A site built mostly of β-strands poses a mixed chemical problem: a binder must cover exposed nonpolar side chains, satisfy backbone hydrogen-bonding groups and accommodate nearby charges. Here the site belongs to the UPF0235 protein SAMN02745702_02688 from Desulfovibrionaceae, and the binder is a 113-residue nanobody. All structures and outcomes are computed predictions, with no binding experiments behind them.

Target: MPLPEYAKQHDSEHWTLDVWVQPGAKKSQVEGLHDGCLKIRLMAPAVENKANKALVAFIAKELSLKKNKVQIFRGEKNRRKTVMVEAGAEPSWPV

Starting binder: QVQLQESGGGLVQAGGSLRLSCAASGNAFSDDIMGWYRQAPGKEREFVAAISYGGNTRYADSVKGRFTISRDNAKNTVYLQMNSLKPEDTAVYYCASLLSGYWGQGTQVTVSS

The predicted pose of the binder on its target:
Amino acid sequence: MPLPEYAKQHDSEHWTLDVWVQPGAKKSQVEGLHDGCLKIRLMAPAVENKANKALVAFIAKELSLKKNKVQIFRGEKNRRKTVMVEAGAEPSWPV
Amino acid sequence: QVQLQESGGGLVQAGGSLRLSCAASGNAFSDDIMGWYRQAPGKEREFVAAISYGGNTRYADSVKGRFTISRDNAKNTVYLQMNSLKPEDTAVYYCASLLSGYWGQGTQVTVSS
């Protein structure tokens, strides 16, 4: 099956996701696509470390992965981020 | 145009060390995730290590504790320090820019018993 626009596979166990993050939401949820990124609203304050921790936890839960398999690799200080995930099989992509 | 050029490969005895370098030109290095892969004869290419522009790293389980990836952003260069080498580390090692998808030509590492 083709990968969604926001995802790339690098090898049998590694993918990256481009995400667009909007902090300060009342509920964390996937909100579809934004400019080719997976748009995510986060229930977290607009404070860099807390938002980044919440993002990692949210993605880990959405993809049924342990938190240590999910890492922000690019854009730590930006709304647009690249997240690397390690998994034994292709994740179930939210959209 | 992006070019990645590996160096530092060679023949080394088991237990020895080597340091691989990957020089990037063009915009391969700009804020990209840089990585090392390897391919032994008759096997699929496998992940070794990756490093973000900000210095976050990830390693294959088979090399954790023995290999260290690093980068010098001012020199557009990525390194792989390989310690405690084993015959099973014998492979062609490739540098890659993961998001932009460019690959080097590879450098041979041969570990004799």
């Amino acid at each position: 099956m083709p990968l969604p626009e926001y995802a790339k596979q690098h090898d049998s166990e590694h993918w990256t996701l481009d995400v667009w993050v909007q902090p300060g939401a009342k509920k964390s949820q996937v909100e579809g696509l934004h400019d080719g990124c997976l748009k995510i609203r986060l229930m977290a304050p607009a404070v860099e470390n807390k938002a980044n921790k919440a993002l990692v936890a949210f993605i880990a839960k959405e993809l049924s992965l342990k938190k240590n398999k999910v890492q922000i690799f690019r854009g730590e200080k930006n709304r647009r981020k690249t997240v690397m995930v390690e998994a034994g099989a292709e994740p179930s992509w939210p959209v | 145009q992006v070019q990645l050029q590996e160096s530092g490969g060679g023949l080394v005895q088991a237990g020895g060390s080597l340091r691989l370098s990957c020089a990037a030109s063009g915009n391969a290095f700009s804020d990209d995730i840089m990585g090392w892969y390897r391919q032994a004869p008759g096997k699929e290419r496998e992940f070794v290590a990756a490093i973000s522009y900000g210095g976050n790293t990830r390693y294959a389980d088979s090399v954790k504790g023995r290999f260290t990836i690093s980068r010098d952003n001012a020199k557009n260069t990525v390194y792989l320090q390989m310690n405690s080498l084993k015959p099973e580390d014998t492979a062609v090692y490739y540098c890659a820019s993961l998001l932009s998808g460019y690959w080097g030509q590879g450098t041979q590492v041969t570990v004799s018993s």

Numbering is sequential along each chain, not an antibody scheme. Initially, the binder's CDR1 loop meets target F73 and R74, CDR2 lies along the strand around target Q71, CDR3 reaches target K8 and H10, and framework residues meet target D11 and H14. Each step alters the parent, the best binder so far.

Could you say whether L99→I, in CDR3, is a favourable change for binding?

Result: Yes, it is predicted to be favourable, and is carried forward. Leucine contacts target T16, R74 and T82, with a backbone hydrogen bond to K8. Isoleucine keeps only T16 here, while binder I33 gains target R74. These contacts do not readily explain the gain.

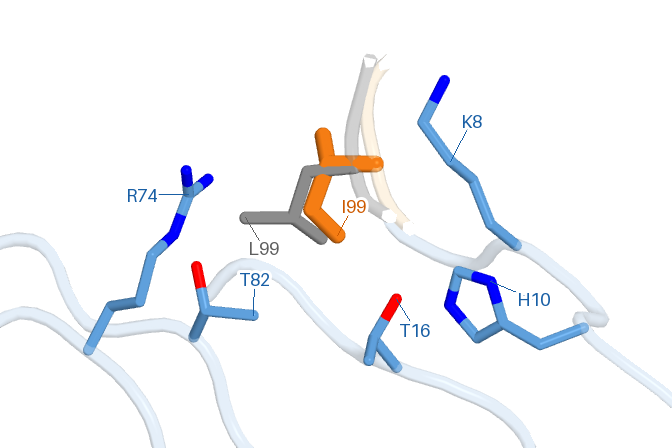
L99→I near K8, T16, R74 and T82, with the old side chain gray, the new orange and target residues blue. Dashes in these pictures mark polar contacts in a single prediction; the discussion ignores those that don't recur across predictions.

Is the interaction likely to be reinforced by R58→M, in CDR2?

Result: No, it is predicted to be severely undermined. Arginine hydrogen-bonds to target Q71 and the N68 backbone, contacts F73 and forms a salt bridge with E86. With methionine, no reliable binding arrangement emerges, perhaps because nothing compensates for the lost polar contacts.

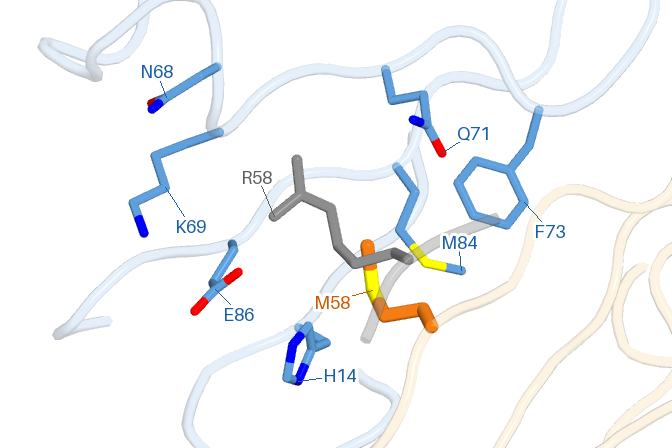
R58→M near target N68, Q71, F73 and E86.

Is complex formation favoured or disfavoured by I33→M + A50→S?

Result: Strongly disfavoured in the prediction. In the parent, CDR1's I33 rests against target F73 and R74, and CDR2's A50 grazes F73. The variant cannot be placed reliably, and neither change can be blamed separately.

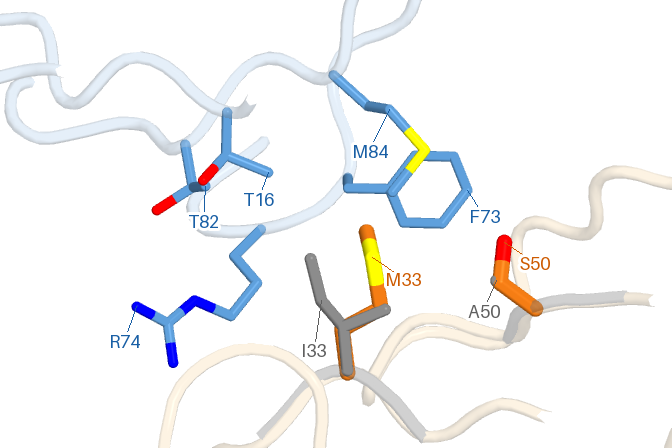
I33→M + A50→S laid onto the parent's pose, near target F73, R74 and M84.

Up, down or flat: how does N56→D, in CDR2, affect binding?

Result: Predicted binding is sharply down, with no dependable pose. Asparagine contacts target F73 and hydrogen-bonds to E76 and the I72 backbone. Aspartate's side chain cannot donate hydrogen bonds, and its charge probably repels E76.

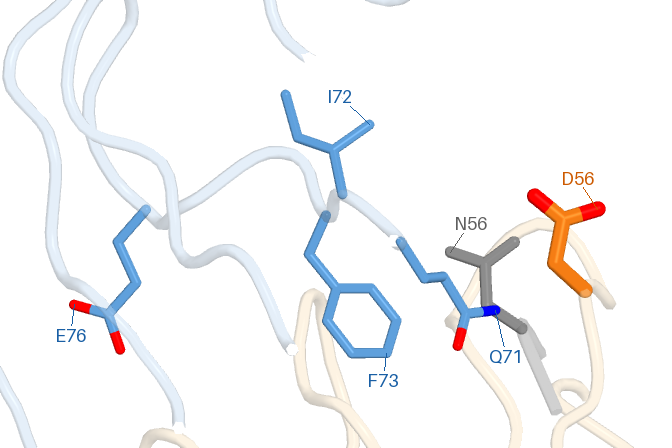
N56→D near target I72, F73 and E76.

True or false: A50→L + R58→M strengthens binding.

Result: True, predicted binding improves, and both changes enter the parent. Leucine reaches target H14, F73 and M84, where alanine only grazes F73. Methionine trades arginine's polar bonds for packing against target Q71, F73 and M84, while binder S52 loses a hydrogen bond to the F73 backbone. Since R58→M alone fares badly, leucine rescues it, plausibly by completing a shared nonpolar patch.

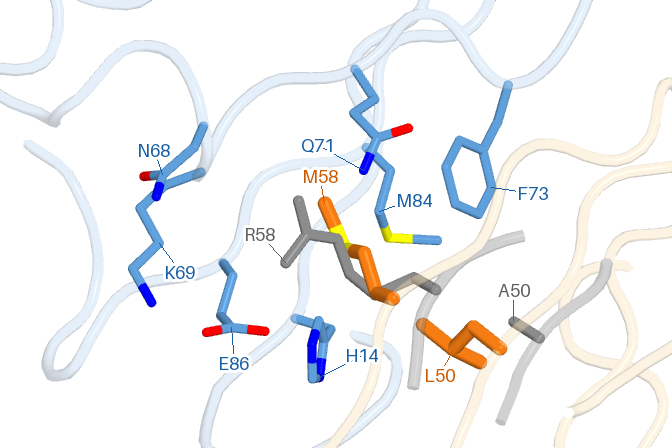
A50→L + R58→M near target H14, Q71, F73 and M84.

Would you call S52→R, in CDR2, a favourable change?

Result: No, it is computed to be highly unfavourable, leaving the pose uncertain. Serine sits against target F73, where a long, charged arginine may not fit.

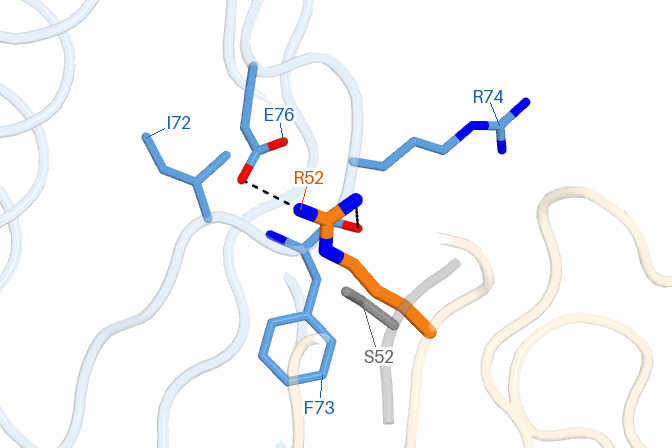
S52→R near target F73, R74 and E76.

Is L98→E, in CDR3, likely to reinforce the interaction?

Result: No, the modelled interaction is badly undermined. Leucine's packing and backbone hydrogen bond with target H10 give way to a salt bridge with K8, and the binder shifts. Binder F47 gains target H10 and D11, but binder Y37 loses D11, and binder I33 exchanges target M84 for T82.

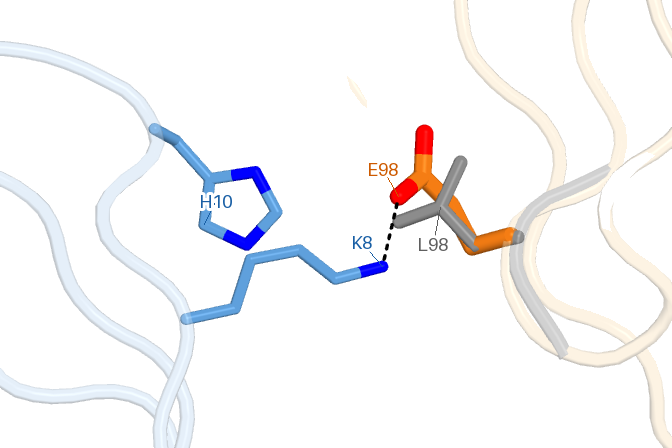
L98→E near target K8 and H10, with the parent laid onto the new pose.

Does D31→W + N56→V favour or disfavour complex formation?

Result: Formation is predicted to be heavily disfavoured. In CDR1, tryptophan touches target R74 but forfeits aspartate's salt bridge. Valine contacts target Q71 and F73 without asparagine's hydrogen bonds to I72 and E76. Either loss could matter.

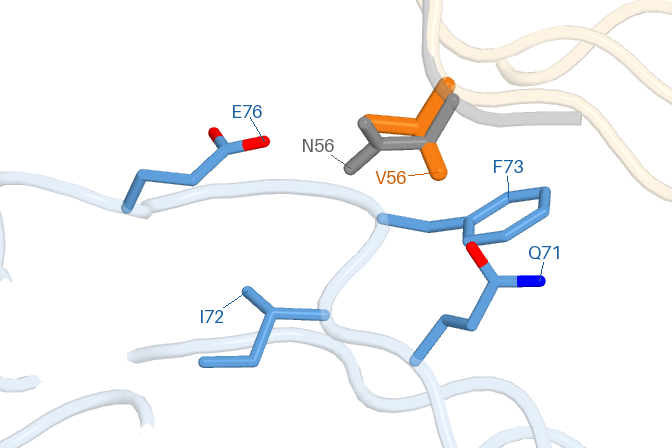
N56→V near target Q71, I72, F73 and E76.

Does M58→Q send binding up, down or leave it flat?

Result: Far down, as modelled. Glutamine keeps target F73 and hydrogen-bonds to H14, but gives up Q71 and M84, and binder T57 loses its backbone bond to Q71. A polar amide seems ill suited to this nonpolar patch.

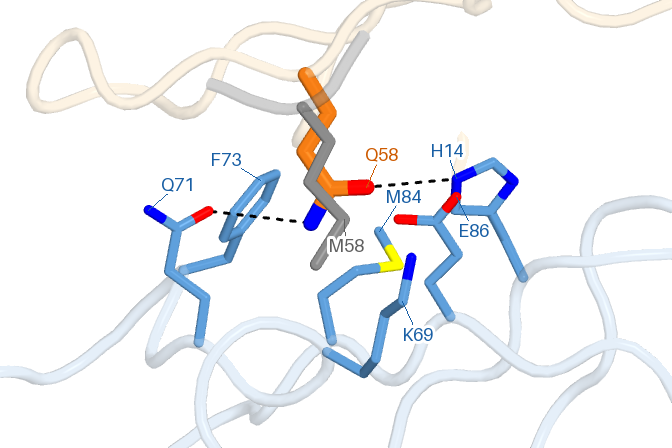
M58→Q near target H14, Q71, F73 and M84.

True or false: D31→N + I99→V strengthens binding.

Result: False; predicted binding gets much weaker. At position 31, a backbone hydrogen bond replaces the salt bridge to target R74. In this parent, I99 also contacts R74 and bonds through its backbone to target K8; valine keeps only that bond. This step cannot separate their effects.

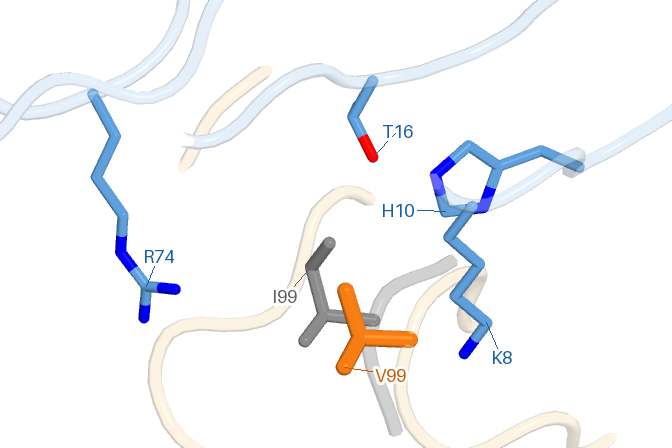
I99→V near target K8 and R74.

Could you say whether L98→D is favourable for binding?

Result: No, it is predicted to be very unfavourable. Aspartate leaves target H10 for a salt bridge and backbone bond with K8. The pose shifts again, separating binder Y37 from target D11 and binder I33 from target M84. The new charge pair apparently cannot repay those losses.

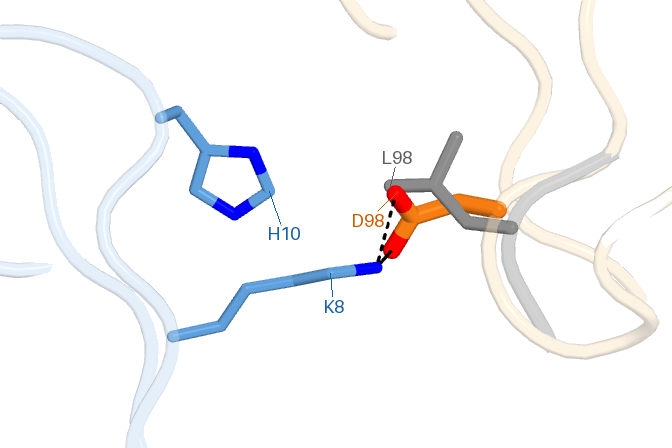
L98→D near target K8 and H10, with the parent laid onto the new pose.

Is the interaction likely to be reinforced by L98→T + I99→D?

Result: No, it is expected to stay about the same, and the parent stands. Threonine lets go of target H10, while aspartate forms salt bridges with K8 and R74. In the shifted pose, binder D31 loses its salt bridge and Y37 its bond to target D11, but binder F47 and L50 gain target H10. Gains and losses appear to cancel.

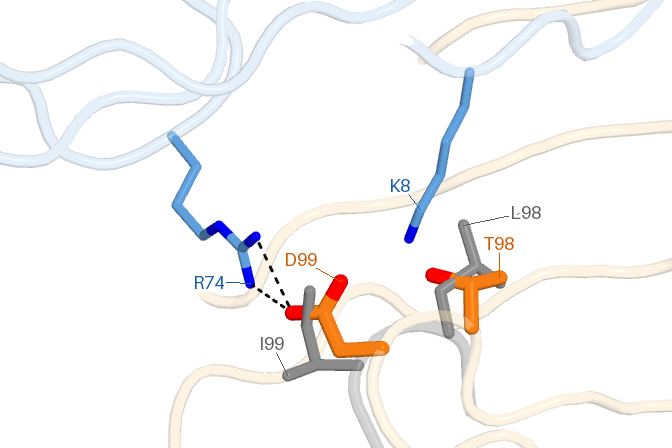
L98→T + I99→D near target K8 and R74, with the parent laid onto the new pose.

Is complex formation favoured or disfavoured by Y59→F, in CDR2?

Result: Neither; predicted formation is essentially unaffected, and the change is not kept. Tyrosine only brushes target E86 and phenylalanine makes no lasting contact, so the hydroxyl seems dispensable.

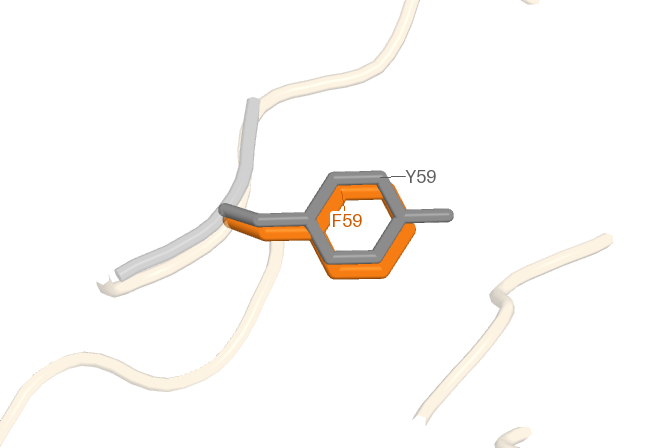
Y59→F, with no target residue close enough to draw.

Up, down or flat: what does M58→T do to binding?

Result: Computed binding goes steeply down. Threonine seems too short to reproduce methionine's fit against target Q71, F73 and M84. Hydrogen bonds from binder N56 to target E76 and binder T57 to target Q71 also disappear.

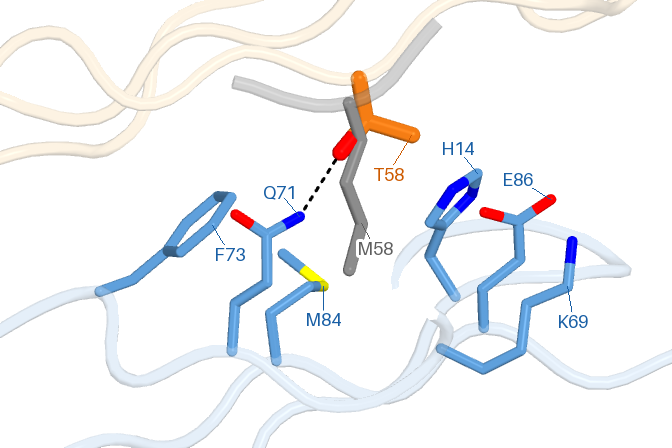
M58→T near target Q71, F73 and M84.

True or false: I33→L strengthens binding.

Result: False; modelled binding is far weaker. Leucine keeps target F73 but misses M84, and binder L50 loses target H14. The two side chains are isomers, which suggests that shape matters here.

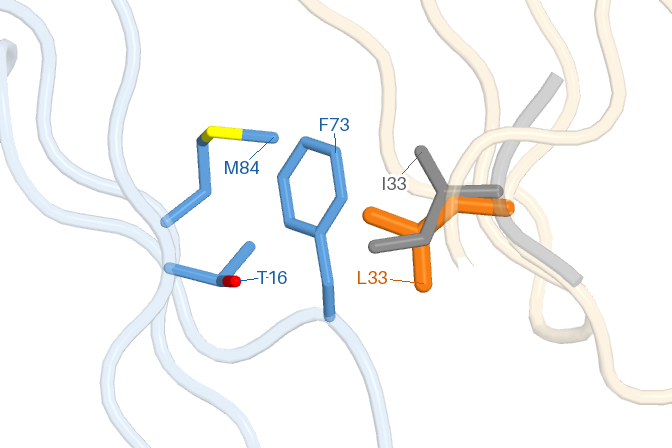
I33→L near target T16, F73 and M84.

Is I99→V, on its own, a favourable change?

Result: No, it is predicted to be strongly unfavourable. The backbone bond to target K8 survives, but contact with R74 goes, probably because valine is a carbon shorter. This change alone could account for the outcome of D31→N + I99→V.

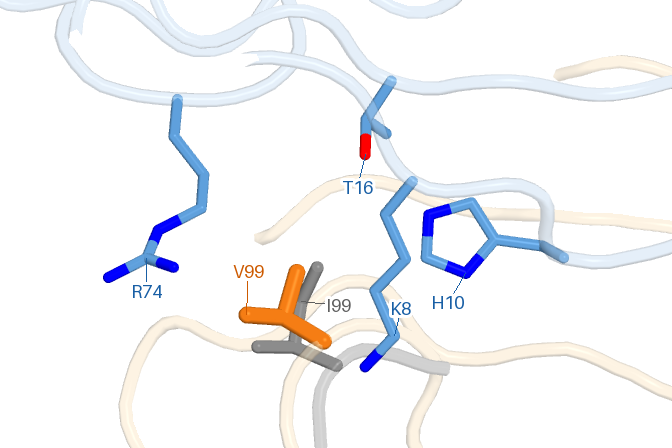
I99→V near target K8, T16 and R74.

Is I33→L + L98→P likely to reinforce the interaction?

Result: No, it is predicted to undermine it greatly, and no trustworthy pose emerges. I33→L is already harmful alone. Proline, which constrains the backbone and lacks an amide hydrogen, may also disrupt the hold on target H10.

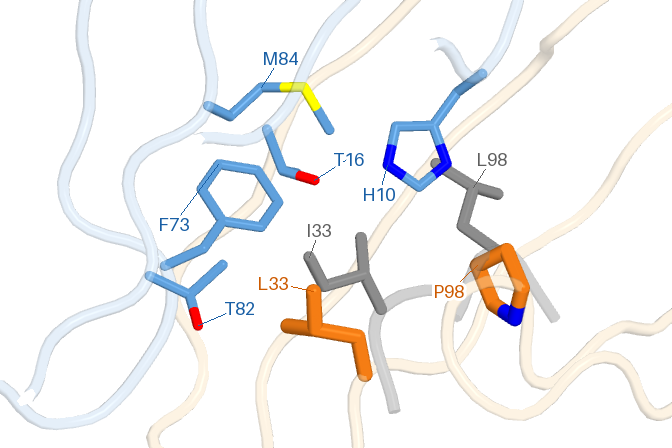
I33→L + L98→P near target H10, F73 and M84.

Is complex formation favoured or disfavoured by L98→T + I99→W?

Result: Disfavoured, as computed. Threonine touches and hydrogen-bonds to target H10, while tryptophan leans on K8 without isoleucine's backbone bond or R74 contact. Binder D61 gains a salt bridge to target K69, but binder N56 and M58 lose their links to target I72 and Q71, respectively. Neither change is isolated.

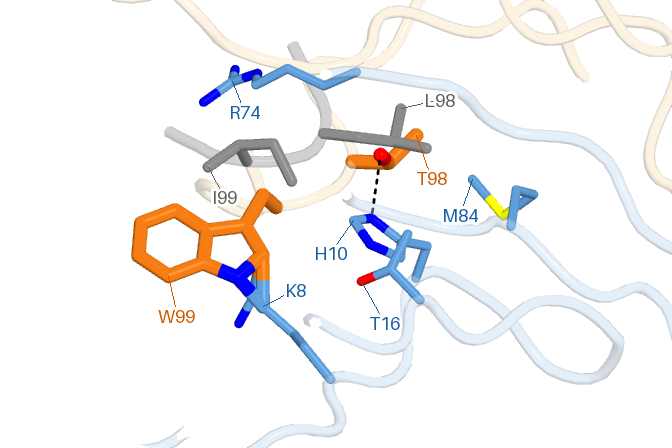
L98→T + I99→W near target K8, H10 and R74.

Up, down or flat: how does S52→G affect binding?

Result: Predicted binding is up by a wide margin, and the change is kept. Glycine makes less contact with target F73 than serine does, and binder N56 loses its bond to target E76. However, binder Y53 gains a backbone-to-backbone hydrogen bond with F73. Removing the side chain plausibly lets CDR2 settle against the strand, consistent with arginine's poor showing here.

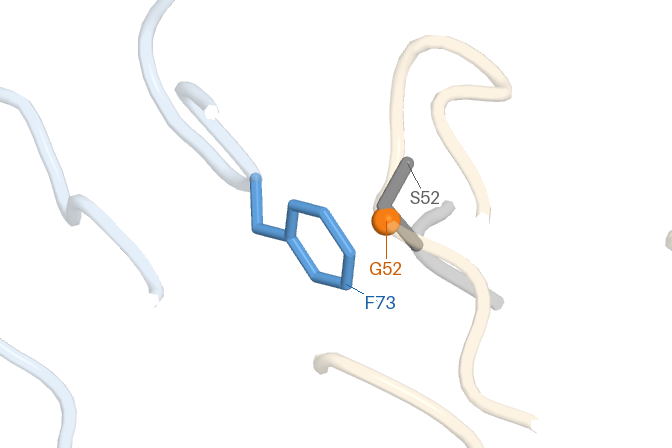
S52→G beside target F73.

The best design carries A50→L + S52→G + R58→M + L99→I. It has a confidently modelled interface and is predicted to bind far better than the start.

Final binder: QVQLQESGGGLVQAGGSLRLSCAASGNAFSDDIMGWYRQAPGKEREFVALIGYGGNTMYADSVKGRFTISRDNAKNTVYLQMNSLKPEDTAVYYCASLISGYWGQGTQVTVSS

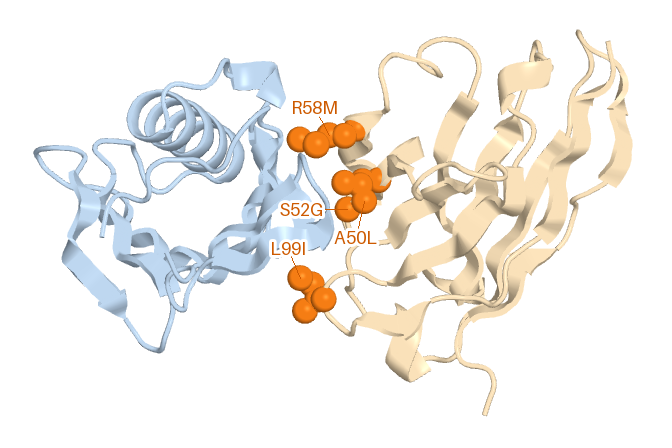
The final complex, with the target pale blue, the binder pale orange and side chains that differ from the start as orange spheres.

The predictions favour a nonpolar cluster over target F73 and M84: isoleucine at binder position 33, leucine at 50 and, given that leucine, methionine at 58. Beside it, they favour glycine at 52 and asparagine at 56, with CDR2 hydrogen-bonding along target Q71, I72 and F73.

Around this core, binder D31 pairs with target R74, binder I99 contacts target R74 and K8, and binder L98 covers target H10. Framework Y37 and F47, never varied, meet target D11 and H14.

The predictions disfavour arginine at binder position 52, acids at 56 or 98, and glutamine or threonine at 58. Even I33→L and I99→V are costly, and none of the variants that add a salt bridge improves on its parent. This site appears to reward exact nonpolar fit and backbone pairing more than added charge.